A nanobody against the Coccomyxa UPF0235 protein

The starting design is a nanobody (VHH) that sits against the probable UPF0235 protein C15orf40 homolog from Coccomyxa, with CDR2 on the target's strands and CDR3 reaching across loops to a helix. All structures are modelled, and every statement about binding is a prediction from the computed interface, not a measurement.

Target sequence: MKSSRDNTQKRETQTTRGLPPYLRHLSGDSISIAVNVKPGSKVNNITVNKELVSLAISAPAREGEANASAASFLADVFGVKKRQVELSVGSKCREKVFKIYGLNSEQAMESLKQASCQP

Starting design: QVQLQESGGGLVQAGGSLRLSCAVSGSLSEFAALGWYRQAPGKQREFVASIIRRSLIEYRDSVKGRFTISRDNAKNTVYLQMNSLKPEDTAVYYCNAIKASEDDIFEYYDYWGQGTQVTVSS

Predicted complex (target, then binder):
Amino acid sequence: MKSSRDNTQKRETQTTRGLPPYLRHLSGDSISIAVNVKPGSKVNNITVNKELVSLAISAPAREGEANASAASFLADVFGVKKRQVELSVGSKCREKVFKIYGLNSEQAMESLKQASCQP
Amino acid sequence: QVQLQESGGGLVQAGGSLRLSCAVSGSLSEFAALGWYRQAPGKQREFVASIIRRSLIEYRDSVKGRFTISRDNAKNTVYLQMNSLKPEDTAVYYCNAIKASEDDIFEYYDYWGQGTQVTVSS
Repeated sequence: MKSSRDNTQKRETQTTRGLPPYLRHLSGDSISIAVNVKPGSKVNNITVNKELVSLAISAPAREGEANASAASFLADVFGVKKRQVELSVGSKCREKVFKIYGLNSEQAMESLKQASCQP
Repeated sequence: QVQLQESGGGLVQAGGSLRLSCAVSGSLSEFAALGWYRQAPGKQREFVASIIRRSLIEYRDSVKGRFTISRDNAKNTVYLQMNSLKPEDTAVYYCNAIKASEDDIFEYYDYWGQGTQVTVSS
């Protein structure tokens, strides 16, 4: 009986929930996070929206200082030590990717959700 | 409805090249990310390359320098140029698009194509 042959012509893209595009699981207990870094701010701050994570960093707009301050701030946000945070991509760009060791994607999402509740 | 259709797969000798295309119904600007994943028999689907937002590009380490992801907004098409292909690149390659939920900033939807087979012979 081939009454289902018209059903095989229904073509839809599969839809499933995934991690945010700026957050990826790496091997082991590690993740990568893509962020936009804005130096020269009055205070350190993290903002999460639908497409990106932004870090306002109080360090001067000198490349090495902003990168180091961003890494330290991410360590505070995710509750890890600074040595667990490594700049992977974007040393000279505002858009950067950091690798965080000893942190899984579920822990990272919880930290981001807590941070997004800031007034 | 979002639909993704891959093309350009096939059989190629090691060291060869292929260009994959993904036709997307609708505007590419609707998506928070566009990318490529692959799955070999008996293995989990794994990340290959993505374009996050408009311009942030990431690659799986094992393909960096050999593969190039790009997009053509006018044609609503995403490409994966694959050079210096190796037998371990053999897999079904899937186009992926990610759309943010309207209601929750932490909810995202994946859209997947049907896949195109790439086979790299030694």

Residues are numbered sequentially along each chain, without an antibody numbering scheme. In CDR3, F106 lies against the target's V48 and the helix residues M109, L112, K113 and S116. The binder's Y108 covers target P20, P21 and K50, while its A33 and I98 also meet P21. In CDR2, R53 forms a salt bridge with target E95, and E58 forms one with target R24. Replacements always refer to the binder, and each design is made from the running best and compared with it.

Design 1. With A32V/E107R/Y108T, predicted affinity falls. The binder's Y108 rests on target P20, P21 and K50 and hydrogen bonds to the K50 backbone, whereas threonine only grazes the stretch from T15 to P21. Binder S101 and E102 also lose their backbone hydrogen bonds to K50. V32 gains packing on target P21 and E51, and R107 just reaches T16. Aromatic rings stack well on prolines, so losing the ring is a plausible cause, though the replacements are not tested separately.

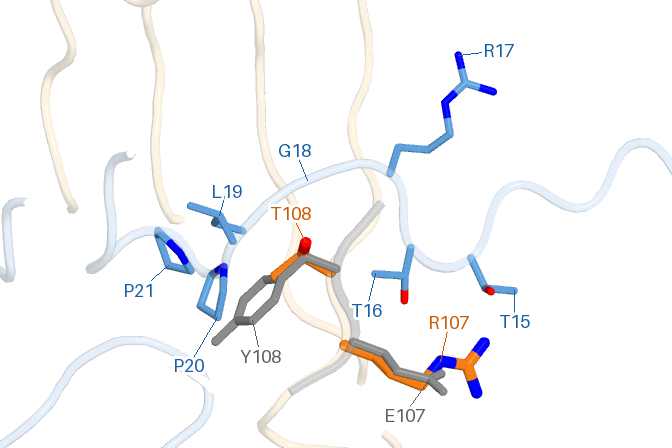
Y108T and E107R beside target residues T15 to P21, with old side chains in gray, new ones in orange and the target's residues in blue. These views use one predicted model apiece and draw its polar contacts as dashes; the text counts only contacts that most of the models share.

Design 2. Predicted affinity falls with S101A/Y109D. Alanine keeps the hydrogen bond from position 101 to target K50, which uses the binder's backbone. D109 brushes target T15 and T16 as lightly as the tyrosine does, and binder A32 gains packing on P21. These contacts do not explain the decline, and the starting design remains the running best.

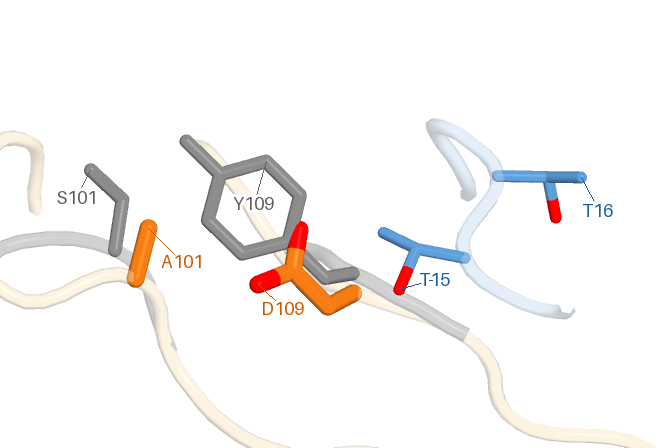
Y109D and S101A, shown with target T15 and T16.

Design 3. R53G/E107I makes predicted affinity rise. Glycine in CDR2 gives up the arginine's packing on target E51 and L52 and its salt bridge with E95. Position 107 in CDR3 has no stable contact as either glutamate or isoleucine. Binder A32 now rests on E51, while S101 and E102 lose their bonds to K50. The contacts offer no clear reason for the gain, and neither replacement can be credited alone. Both are carried forward in the new running best.

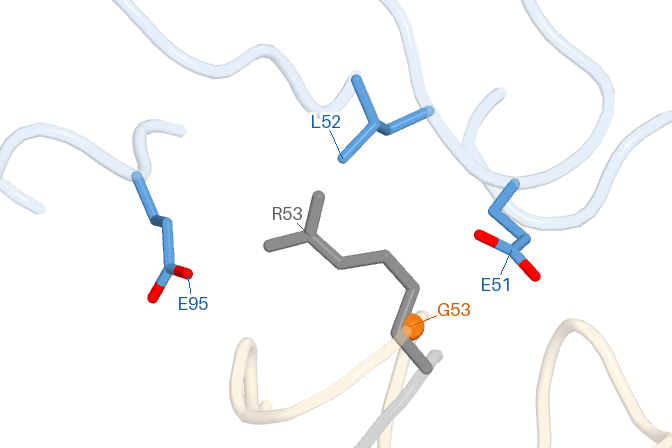
R53G, shown with target E51, L52 and E95.

Design 4. For I107L/Y109G, predicted affinity falls sharply. The model cannot place this binder reliably, so there are no new contacts to read. In the running best, the binder's Y109 lies against target T15, and I107 makes no lasting contact. Glycine removes the ring and adds backbone freedom, which may unsettle CDR3, but a contribution from the leucine cannot be excluded.

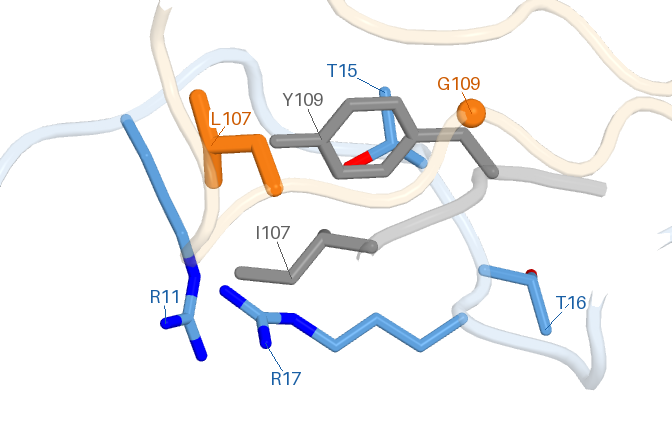
Y109G and I107L laid onto the earlier design's pose, with target R11, T15, T16 and R17.

Design 5. F106D brings a large fall in predicted affinity. The phenylalanine occupies a mostly nonpolar patch formed by target V48, M109, L112, K113 and S116, and aspartate holds on to none of it. The pose shifts: binder I105 leaves V48, A32 leaves E51, and S55 loses its hydrogen bond to E95. New contacts, including hydrogen bonds from binder Y37 and S50 to target R24, do not compensate. This single replacement suggests that the ring is an anchor, at a site poorly suited to a short, charged side chain.

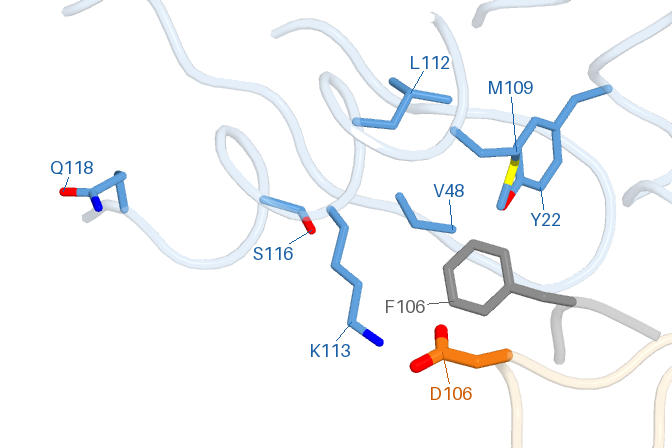
F106D, shown with target V48, M109, L112, K113, S116 and nearby residues.

Design 6. Predicted affinity falls with I107W. Neither isoleucine nor the much larger tryptophan holds a contact with the target, and binder A32 slips off target E51. The extra bulk adds no packing, and the contacts say little about why it is unfavorable.

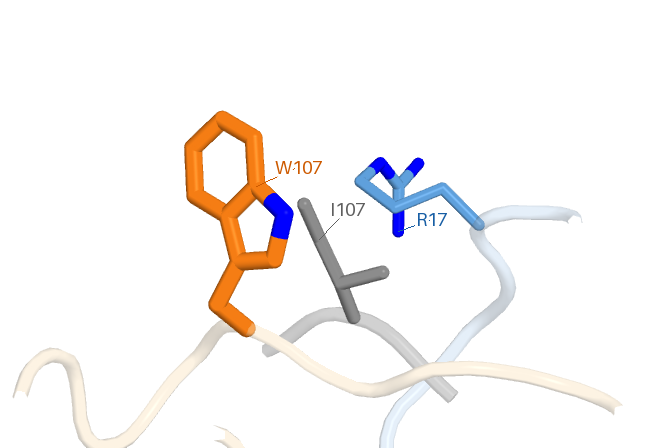
I107W, shown with target R17.

Design 7. Under E58P, predicted affinity falls. The CDR2 glutamate pairs with target R24 and lies against V97, while proline only skims R24. Binder I107 picks up packing on target R17, without making up the difference. The cost may come from losing the reach to V97, or from proline itself, which restricts the backbone and lacks an amide hydrogen. The design does not show whether the charge matters.

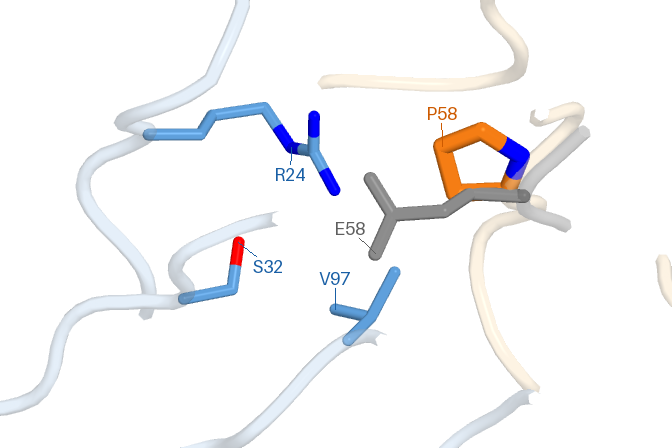
E58P, shown with target R24, S32 and V97.

Design 8. A33D/D110G sends predicted affinity down steeply. No dependable pose emerges. In the running best, the CDR1 residue A33 sits against target P21, and the CDR3 residue D110 has only glancing contact with T15 and R17. A carboxylate pressed against a proline ring would lose water without gaining a partner, which is a possible explanation, although the glycine may also contribute.

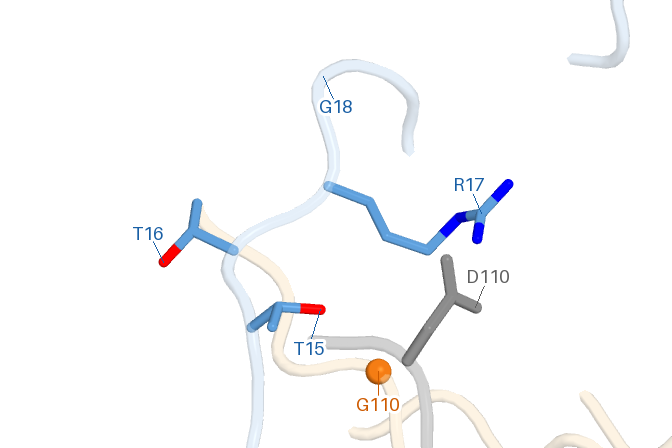
D110G, shown with target T15, T16, R17 and G18.

Design 9. Predicted affinity falls with L56I/D110G. Isoleucine in CDR2 meets target A34 and E95 just as leucine does, and G110 trades faint contact with T15 and R17 for faint contact with Q14 and T16. Such small differences leave the result unexplained. The glycine is compatible with a defined pose here, which hints that A33D is behind the greater loss in design 8.

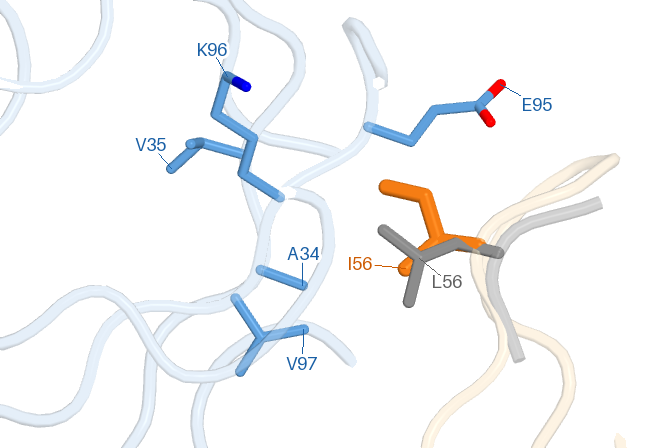
L56I, shown with target A34, V35, E95, K96 and V97.

Design 10. With D110Y, predicted affinity rises. Where aspartate hardly meets the target, tyrosine lies over G18 and L19 and hydrogen bonds to the L19 backbone, while its own backbone pairs with that of target T16. Binder V2 gains a backbone hydrogen bond to T13, L56 gains packing on V97 and I107 on R17, although A32 leaves E51. A flat ring with a polar tip appears to suit the exposed backbone around a glycine, and may help align CDR3 with the target strand. D110Y joins the running best.

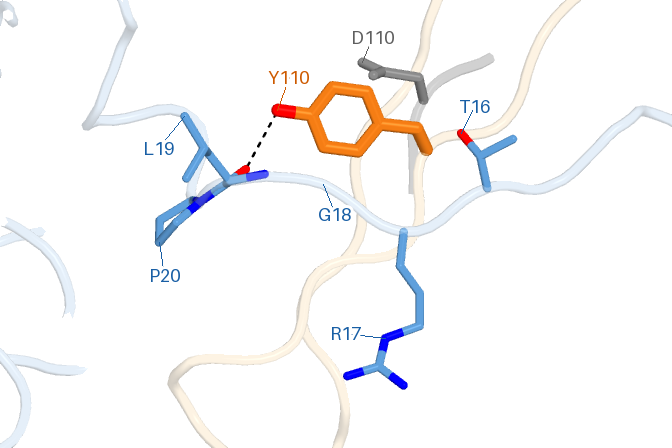
D110Y, shown with target residues T16 to P20.

Design 11. Predicted affinity falls a long way with F106N/Y110L. Asparagine retains only a light touch on target K113 from the phenylalanine's patch, and binder I105 again leaves V48. L110 keeps the backbone pairing with target T16 and the packing on G18, but loses L19. As in design 5, binder Y37 and S50 gain hydrogen bonds to R24. That resemblance suggests the patch is also poorly served by a small neutral polar residue, though the leucine may share the cost.

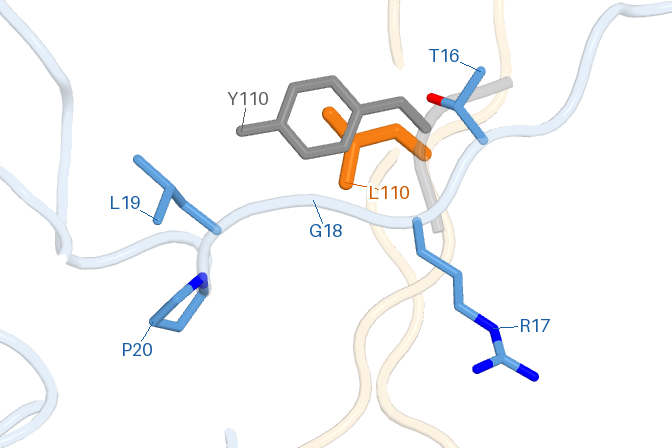
Y110L, shown with target residues T16 to P20.

Design 12. S101D/I107E/Y110T gives a large drop in predicted affinity. Position 101 stays at the fringe of target K50, and E107 exchanges packing on R17 for a salt bridge. Threonine at 110 loses the tyrosine's hold on T16, G18 and L19, merely brushing Q14 and T16. The framework residue W112 also loses its backbone pairing and packing with target Q14 and its hydrogen bond to T16. The undoing of this strand pairing probably outweighs the new salt bridge, but no single replacement is isolated.

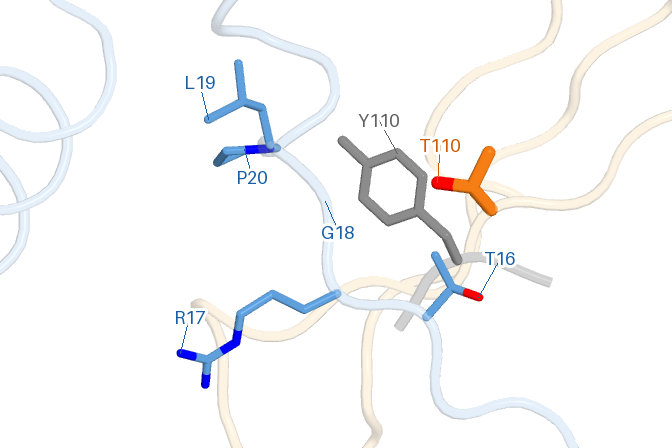
Y110T, shown with target residues T16 to P20.

Design 13. Predicted affinity rises with S50T/Y108F/Y111N. Position 50 in CDR2 remains marginal to target R24. F108 keeps the backbone pairing with G18 and the packing on P20, P21 and K50, while giving up contact with L19 and the hydrogen bond to the K50 backbone. The hydroxyl therefore seems dispensable as long as the ring stays. N111 swaps packing on target T13 and T15 for a hydrogen bond to T15, a natural partner for an amide. The gain belongs to the combination, which becomes the running best.

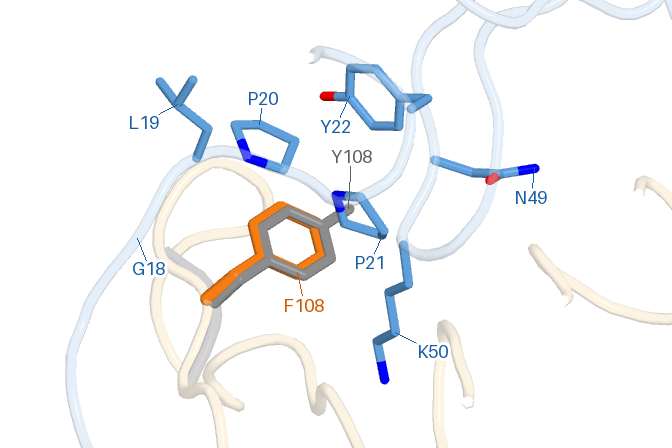
Y108F, shown with target residues G18 to Y22, N49 and K50.

Design 14. E58Q leaves predicted affinity essentially unchanged. Glutamine loses the salt bridge with target R24 but still lies against V97. Set beside the proline of design 7, this suggests that reach or an ordinary backbone matters more here than charge. The running best keeps E58.

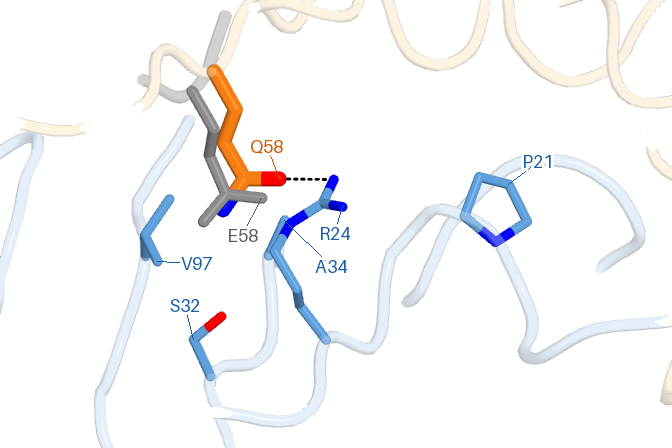
E58Q, shown with target P21, R24, S32, A34 and V97.

Design 15. With I52F/G53R, predicted affinity holds about level. In CDR2, F52 settles on target P21 and Y22, which isoleucine only grazes. R53 forms a salt bridge with target E51, and binder R54 gains one with E95 along with packing on L52. Meanwhile, binder S55 loses its hydrogen bond to E95 and L56 leaves A34. Gains and losses seem to cancel, and neither replacement is kept.

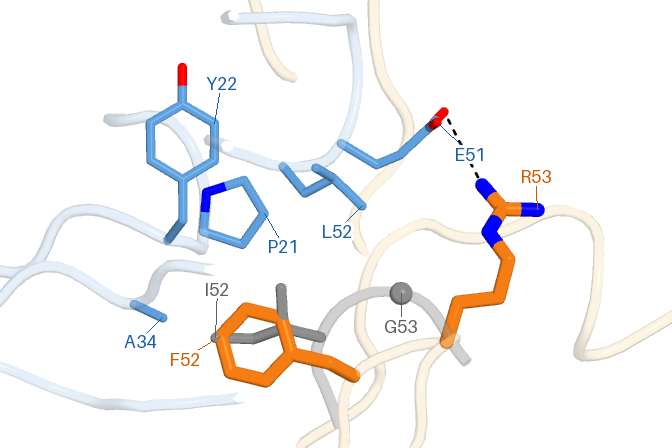
I52F and G53R, shown with target P21, Y22, A34, E51 and L52.

The best design overall is design 13, which carries S50T/R53G/E107I/Y108F/D110Y/Y111N. Its predicted affinity is far above that of the start, and its interface is modelled with confidence.

Final design: QVQLQESGGGLVQAGGSLRLSCAVSGSLSEFAALGWYRQAPGKQREFVATIIGRSLIEYRDSVKGRFTISRDNAKNTVYLQMNSLKPEDTAVYYCNAIKASEDDIFIFYYNWGQGTQVTVSS

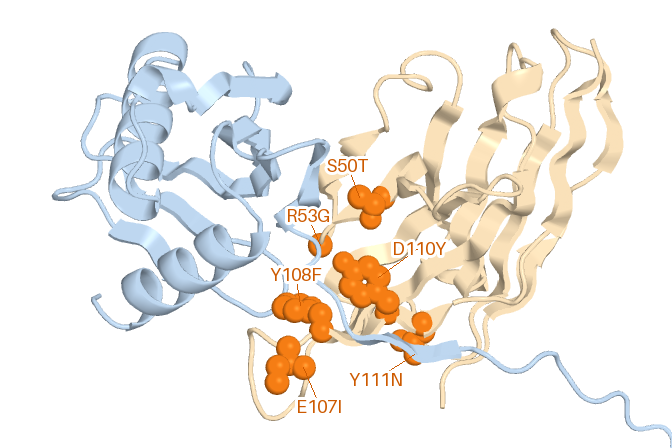
The whole final complex, with the target in pale blue, the binder in pale orange and the side chains that differ from the start as orange spheres.

The predictions favor a binder that lays aromatic rings on this target and pairs its backbone with the stretch from Q14 to G18. The clearest cases are phenylalanine at binder position 106, against target V48, M109, L112 and K113, and tyrosine at 110, over G18 and L19. They also favor a ring at 108 on target P20, P21 and K50, with no apparent need for a hydroxyl. Binder W112 continues the backbone pairing, and N111 offers a polar partner to target T15. Around this core, position 58 accepts glutamate or glutamine against target V97, and the best design keeps A33 on P21, L56 on A34, E95 and V97, and Y109 on T15 and R17.

The models argue against small polar residues at 106, proline at 58 and tryptophan at 107. Less certainly, because these come in combinations, they disfavor aspartate at 33 and the loss of the rings at 108, 109 or 110. Extra salt bridges bring no clear predicted benefit in these designs, so aromatic packing and backbone pairing are the features to preserve first.